The target was an FAD-dependent oxidoreductase domain-containing protein from Actinomycetes, possibly a single domain of it: MACERAGVVFHRVWAERLFLVRGRAAGVVTRDGAELAAGQIVLAGGSLSGQLAGVPDDVLPPVRPVKGQVLRLTVPKRYAPFLSRTVRAVVRGSQIYLVPRESGELVVGATSEELGWDTTVTAGGVYELLRDAHELVPGITELPLTETRAGLRPGSPDNAPLLGPTELDGLLLATGHFRNGVLLTPVTGDAMAHVLTTGELPDEARPFTPRRFSTAVLTEQSA

The starting design was a minibinder of 63 residues: HHSDGYNLNAILLVDKETGRLEHLFLEGNEEPLDEFIRIVEAAEPDDDAAAADDLVDEVEASF

The site on the target included largely nonpolar strands at Val8–His11 and Gly39–Ala44, a helix bearing Thr188, Gly189 and Met192, the loop around His177, and a basic region with Arg72, Arg101 and Arg153. All structures and binding effects described here came from computation, not measurement. Each step placed one or two mutations in the template, meaning the best binder so far.

The first step was Asp57→Ala in the binder's second helix. The starting design could not be placed reliably on the target, so Asp57 had no assignable partners. Predicted binding was essentially unchanged. The placement stayed uncertain, and the mutation was set aside.

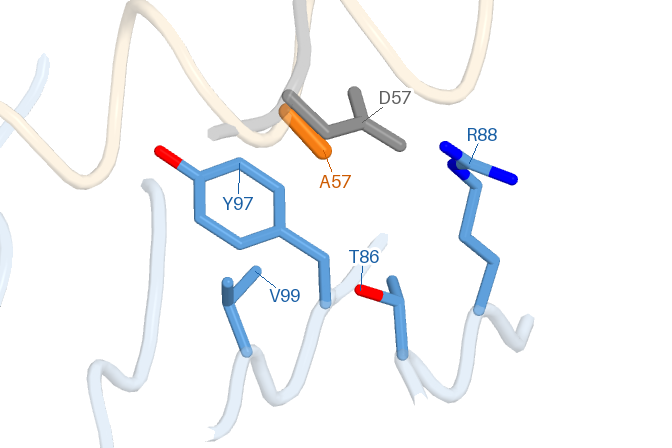
Asp57→Ala, with the old side chain gray, the new one orange, and target Thr86, Arg88, Tyr97 and Val99 blue. Here and below, any dashes link polar atoms that lie close in one sampled model; only those that persist from model to model count as bonds in the text.

Asp53→Ser removed another charge from the same helix, again at a residue with unknown contacts. The calculation was indifferent to it. A small polar side chain did not settle the binding mode, and the template stood.

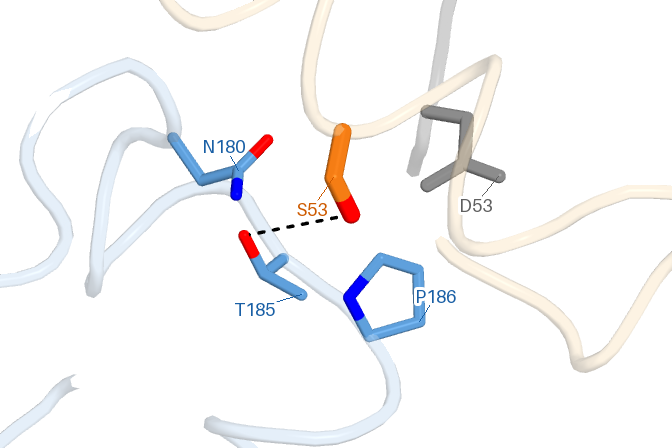
Asp53→Ser with target Asn180, Thr185 and Pro186.

Leu26→Ser replaced a nonpolar residue of undetermined contacts in the binder's second strand. It was computed to be unfavorable and was dropped. Serine might have weakened the strand or its packing, but there was no dependable complex to support an explanation.

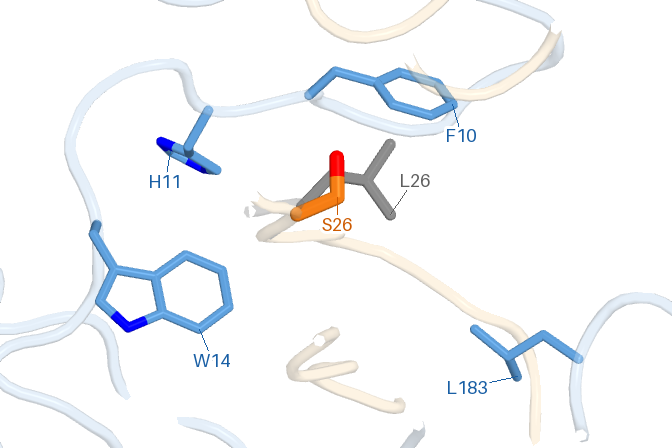
Leu26→Ser with target Phe10, His11, Trp14 and Leu183.

Asp34→Glu lengthened an acidic side chain in the first helix, whose partners were likewise undefined. The computed effect was neutral. The binder's position remained unresolved, and the starting design was still the template.

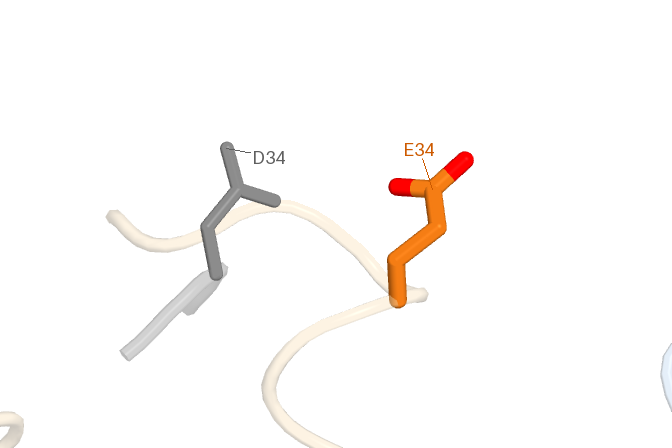
Asp34→Glu, with the old binder superimposed on the new pose and no target residue near enough to draw.

Leu24→Ala in the second strand was combined with Asp53→Leu in the second helix; neither old residue had established contacts. The pair was predicted to improve binding greatly and became the template. The binder now had a defined position, with the backbone of its Ala24 hydrogen-bonded to those of target Val9 and His11, and its Leu53 against target Met192. A small side chain plausibly let the strands approach closely enough to pair, while leucine suited a methionine surface better than aspartate or serine could. Neither mutation was tested alone, so the credit belonged to the pair.

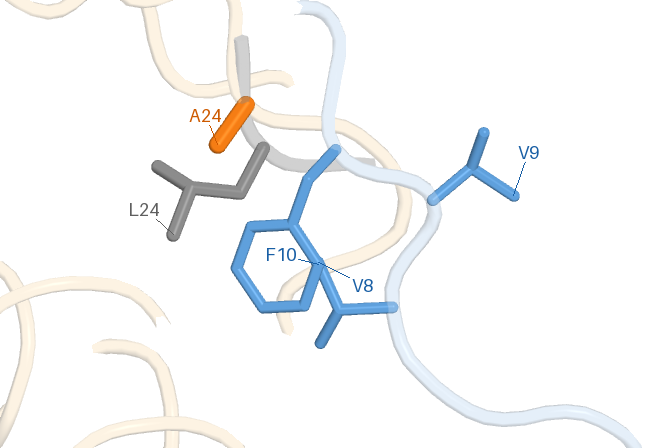
Leu24→Ala with target Val8, Val9 and Phe10.

The next step joined Leu21→Lys, in a loop, with Val56→Met, in the second helix. The leucine had rested on target Val8 and the valine on target Ala44. The calculation strongly disfavored this variant, and it was discarded. The binder no longer had a reliable placement. A charge beside a nonpolar strand, a longer side chain in a tight space, or both could have been responsible.

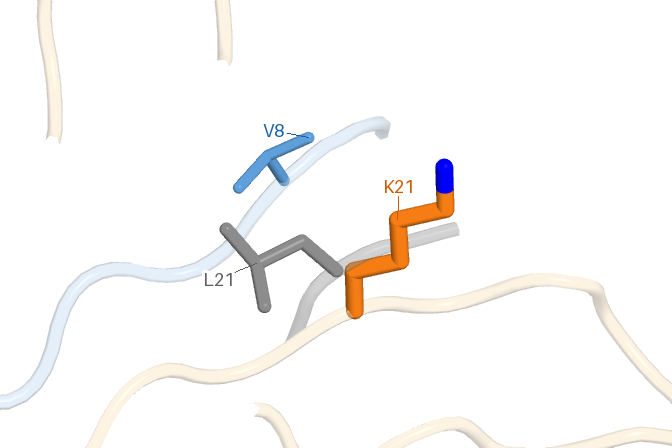
Leu21→Lys with target Val8.

Asp54→Asn and Asp57→Ala neutralized two acids on the second helix. Binder Asp54 had hydrogen-bonded to the backbone of target Gly189, and Asp57 to target His177 and Thr188. The combination was computed to be favorable and was carried forward. Asn54 kept the backbone bond, while Ala57 lay against target His177, Thr185 and Thr188. Binder Ala50 and Leu53 also gained contacts with target Gly189 and Ala174, respectively, although binder Ala61 left target Val182 and binder Glu31 approached the like-charged target Glu147.

Burying a carboxylate costs it favorable interactions with water, so a less charged helix face probably seated more easily. Asp57→Ala had made no difference in the first step, but that template had lacked a defined interface.

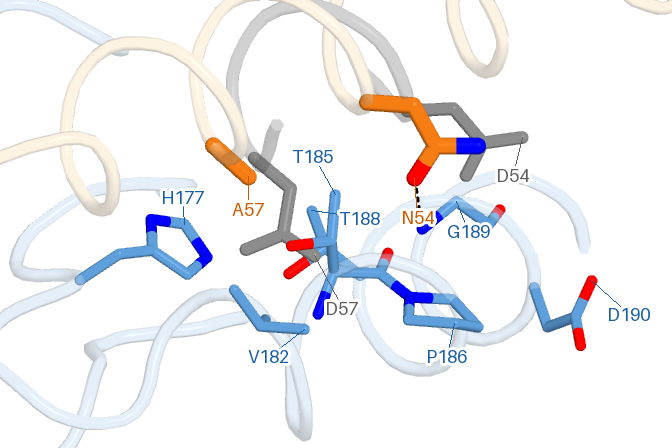
Asp57→Ala and Asp54→Asn with target residues including His177, Thr185, Thr188 and Gly189.

Ser3→Ala and Phe63→Leu altered the two ends of the binder. The serine had only grazed target Thr119, whereas the phenylalanine had spread across target Gly68, Val70, Arg149–Gly151 and Arg153. Predicted binding stayed about level, and the template was retained. Leu63 covered a smaller patch, target Gly151–Arg153, and kept the backbone hydrogen bond to Arg153; Ala3 merely brushed target Val107. Binder Asp4 and Tyr6 lost their backbone bonds to target Ala150. The contacts did not explain why these losses were tolerated.

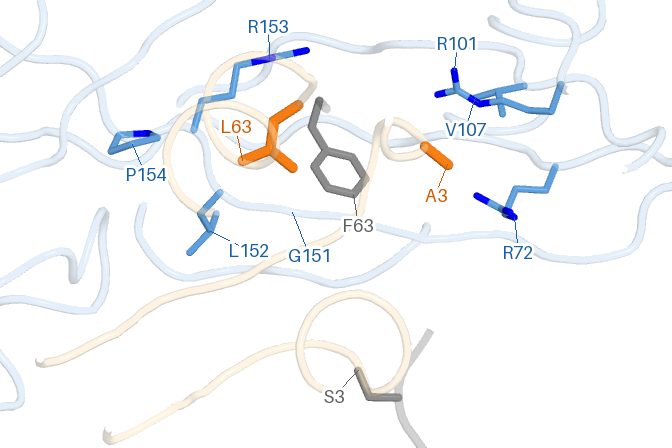
Phe63→Leu and Ser3→Ala with target Arg72, Arg101, Val107 and Gly151–Pro154.

His23→Glu changed a second-strand residue that had touched target Val9 and Leu36 and hydrogen-bonded to target His11. This mutation was favored by the calculation and entered the template. Glu23 gave up Leu36 but kept the other interactions. Farther away, binder Asp4 and Tyr6 released target Ala150, Asp4 formed a salt bridge with target Arg72, and binder Ser3 gained packing and a backbone hydrogen bond with target Tyr97. The carboxylate may have been a better partner for His11, though the benefit could also have come through the rearranged N-terminal loop.

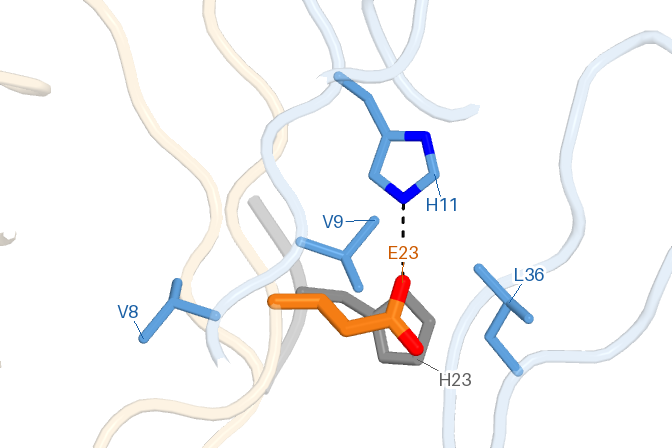
His23→Glu with target Val8, Val9, His11 and Leu36.

Glu23→Met was then paired with Glu30→Asp in the first helix. Binder Glu23 had engaged target Val9 and His11, while Glu30 had scarcely reached target Arg12. The step was predicted to impair binding severely and was not kept. No trustworthy arrangement of the complex remained. Methionine could hardly replace the hydrogen bond that histidine and glutamate had both made, which offered one explanation, but aspartate might also have destabilized the helix.

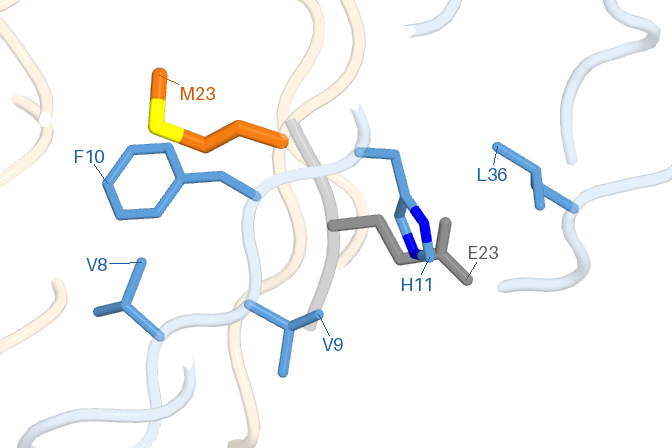
Glu23→Met with target Val8–His11 and Leu36.

Gly5→Tyr and Asp48→Trp put aromatic rings in the N-terminal loop and second helix. The glycine had made only glancing contact with target Val70 and Arg149–Gly151, as had the aspartate with target Val8. Together they were computed to be unfavorable, leaving the template in place. Tyr5 met target Gly151 and Leu152, bonding to the latter's backbone, and Trp48 covered target Ala6–Val8. However, the links from binder Ser3 and Asp4 to target Tyr97 and Arg72 disappeared, a loss that may have outweighed the added packing.

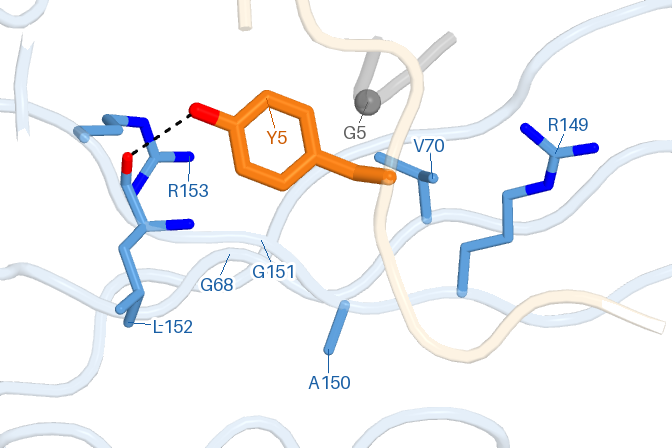
Gly5→Tyr with target Gly68, Val70 and Arg149–Arg153.

Ile11→Val shortened a first-strand side chain lodged among target Trp14, Leu43 and Leu52. The calculation showed no clear preference, so isoleucine stayed. Valine reached only Trp14, suggesting that a smaller branched, nonpolar residue was sufficient here.

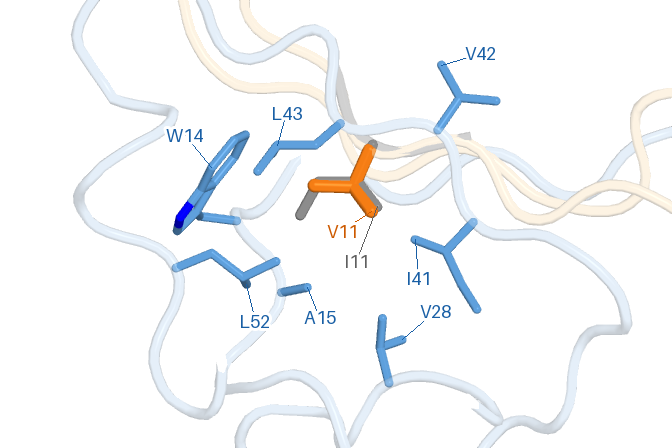
Ile11→Val with target residues including Trp14, Leu43 and Leu52.

Glu41→Lys reversed a charge in the first helix, and Asn54→Asp restored one in the second. The old residues had contacted target Phe10 and the backbone of target Gly189, respectively. Computed binding hardly moved, and neither mutation was adopted. Both contacts persisted, although binder Ile11 lost target Leu43 and binder Glu60 lost its bond to target Gly46. This hinted that Ala57 had mattered more than Asn54 in their earlier pairing, unless Lys41 masked a penalty.

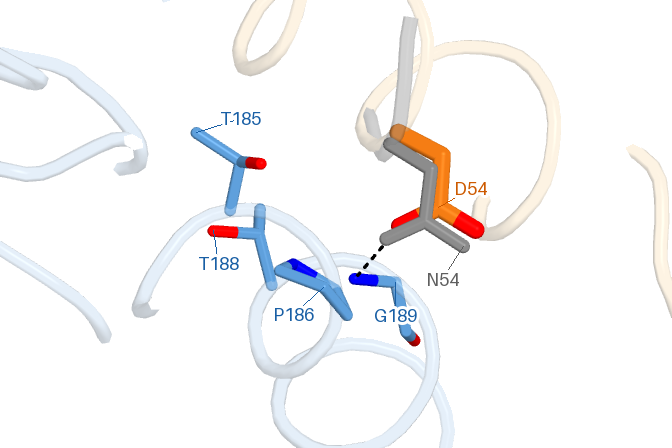
Asn54→Asp with target Thr185, Pro186, Thr188 and Gly189.

Asn7→Asp in the N-terminal loop came with Phe25→Tyr in the second strand. The asparagine had hydrogen-bonded to the backbone of target Leu152, and the phenylalanine had sat among target His11, Ala15, Val28, Thr30 and Leu36. The calculation disfavored the pair, and the template was unchanged. Asp7 lost the hydrogen bond, Tyr25 exchanged target Leu36 for Val13, and the loop's hold on target Tyr97 and salt bridge to Arg72 were gone. Removing the amide donor or bringing a hydroxyl into a mostly nonpolar pocket could each have carried a cost.

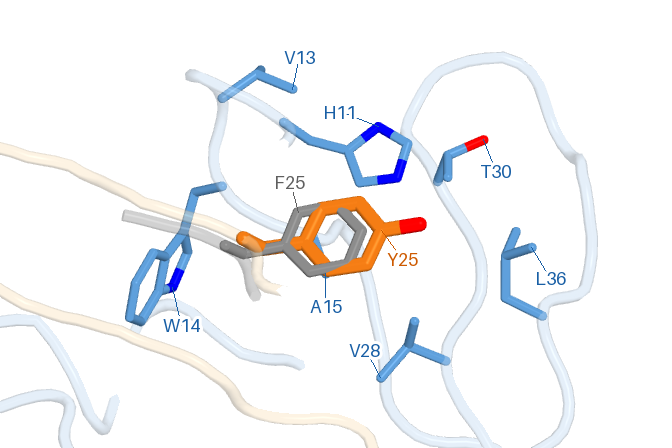
Phe25→Tyr with target residues including His11, Val13, Val28, Thr30 and Leu36.

Asn7→Tyr was combined with Leu13→Val in the first strand. Binder Asn7 had bonded to target Leu152, and Leu13 had nestled against target Val28, Ala38 and Ile41. These mutations were predicted to impair binding and were left out. Tyr7 lay against target Leu48, while Val13 reached only target Ala38. The links to target Tyr97 and Arg72 were again lost, despite some new packing elsewhere. Both replacements of Asn7 had removed its bond to the target backbone, a possible common cause, but neither was isolated, and the smaller valine may also have left a gap.

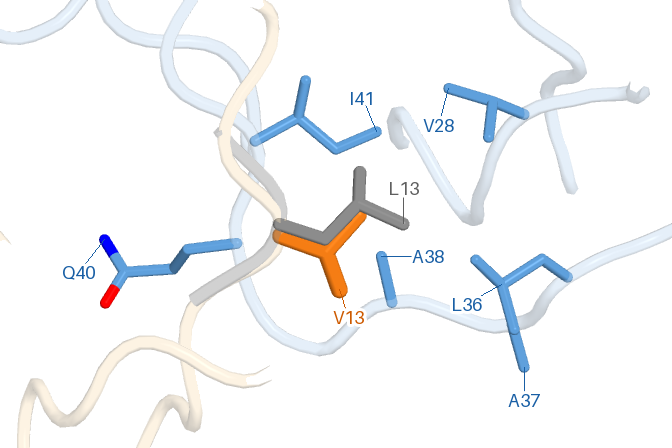
Leu13→Val with target residues including Val28, Ala38 and Ile41.

The best design of the series carried His23→Glu, Leu24→Ala, Asp53→Leu, Asp54→Asn and Asp57→Ala, and was predicted to bind far better than the start: HHSDGYNLNAILLVDKETGRLEEAFLEGNEEPLDEFIRIVEAAEPDDDAAAALNLVAEVEASF

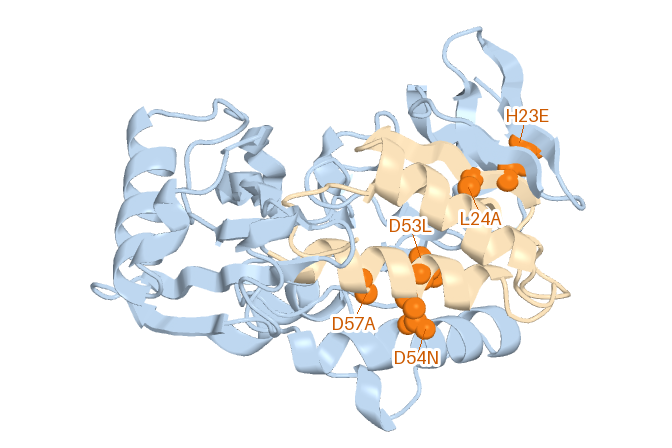
The final complex, with the target pale blue, the binder pale orange, and side chains that differ from the start as orange spheres.

The predictions favored a binder that paired its backbone with the target's strands: binder residues 10, 12 and 14 along target Gly39–Gly45, and 22, 24 and 26 along target Val9–Val13. The largest gain came with a small residue at binder position 24 together with leucine at 53, facing target Val42, Ala174 and Met192. Glutamate was preferred at 23, beside target His11, as was the neutral pair of Asn54 and Ala57 against the target helix. Binder Ile11, Leu13 and Phe25 supplied nonpolar packing, and somewhat smaller nonpolar residues were tolerated at 11 and 63. Polar anchors ran from binder Asp4 to target Arg72 and Arg101, from binder Asn7 to target Leu152, and from binder Glu60 to the loop around target His177.

The changes to avoid, each disfavored as part of a pair, were lysine at 21 with methionine at 56, methionine at 23 with aspartate at 30, aromatic bulk at 5 and 48, and loss of Asn7 alongside tyrosine at 25 or valine at 13. Overall, the predictions favored closely paired strands, a helix with little buried charge, and an N-terminal loop that kept its polar contacts.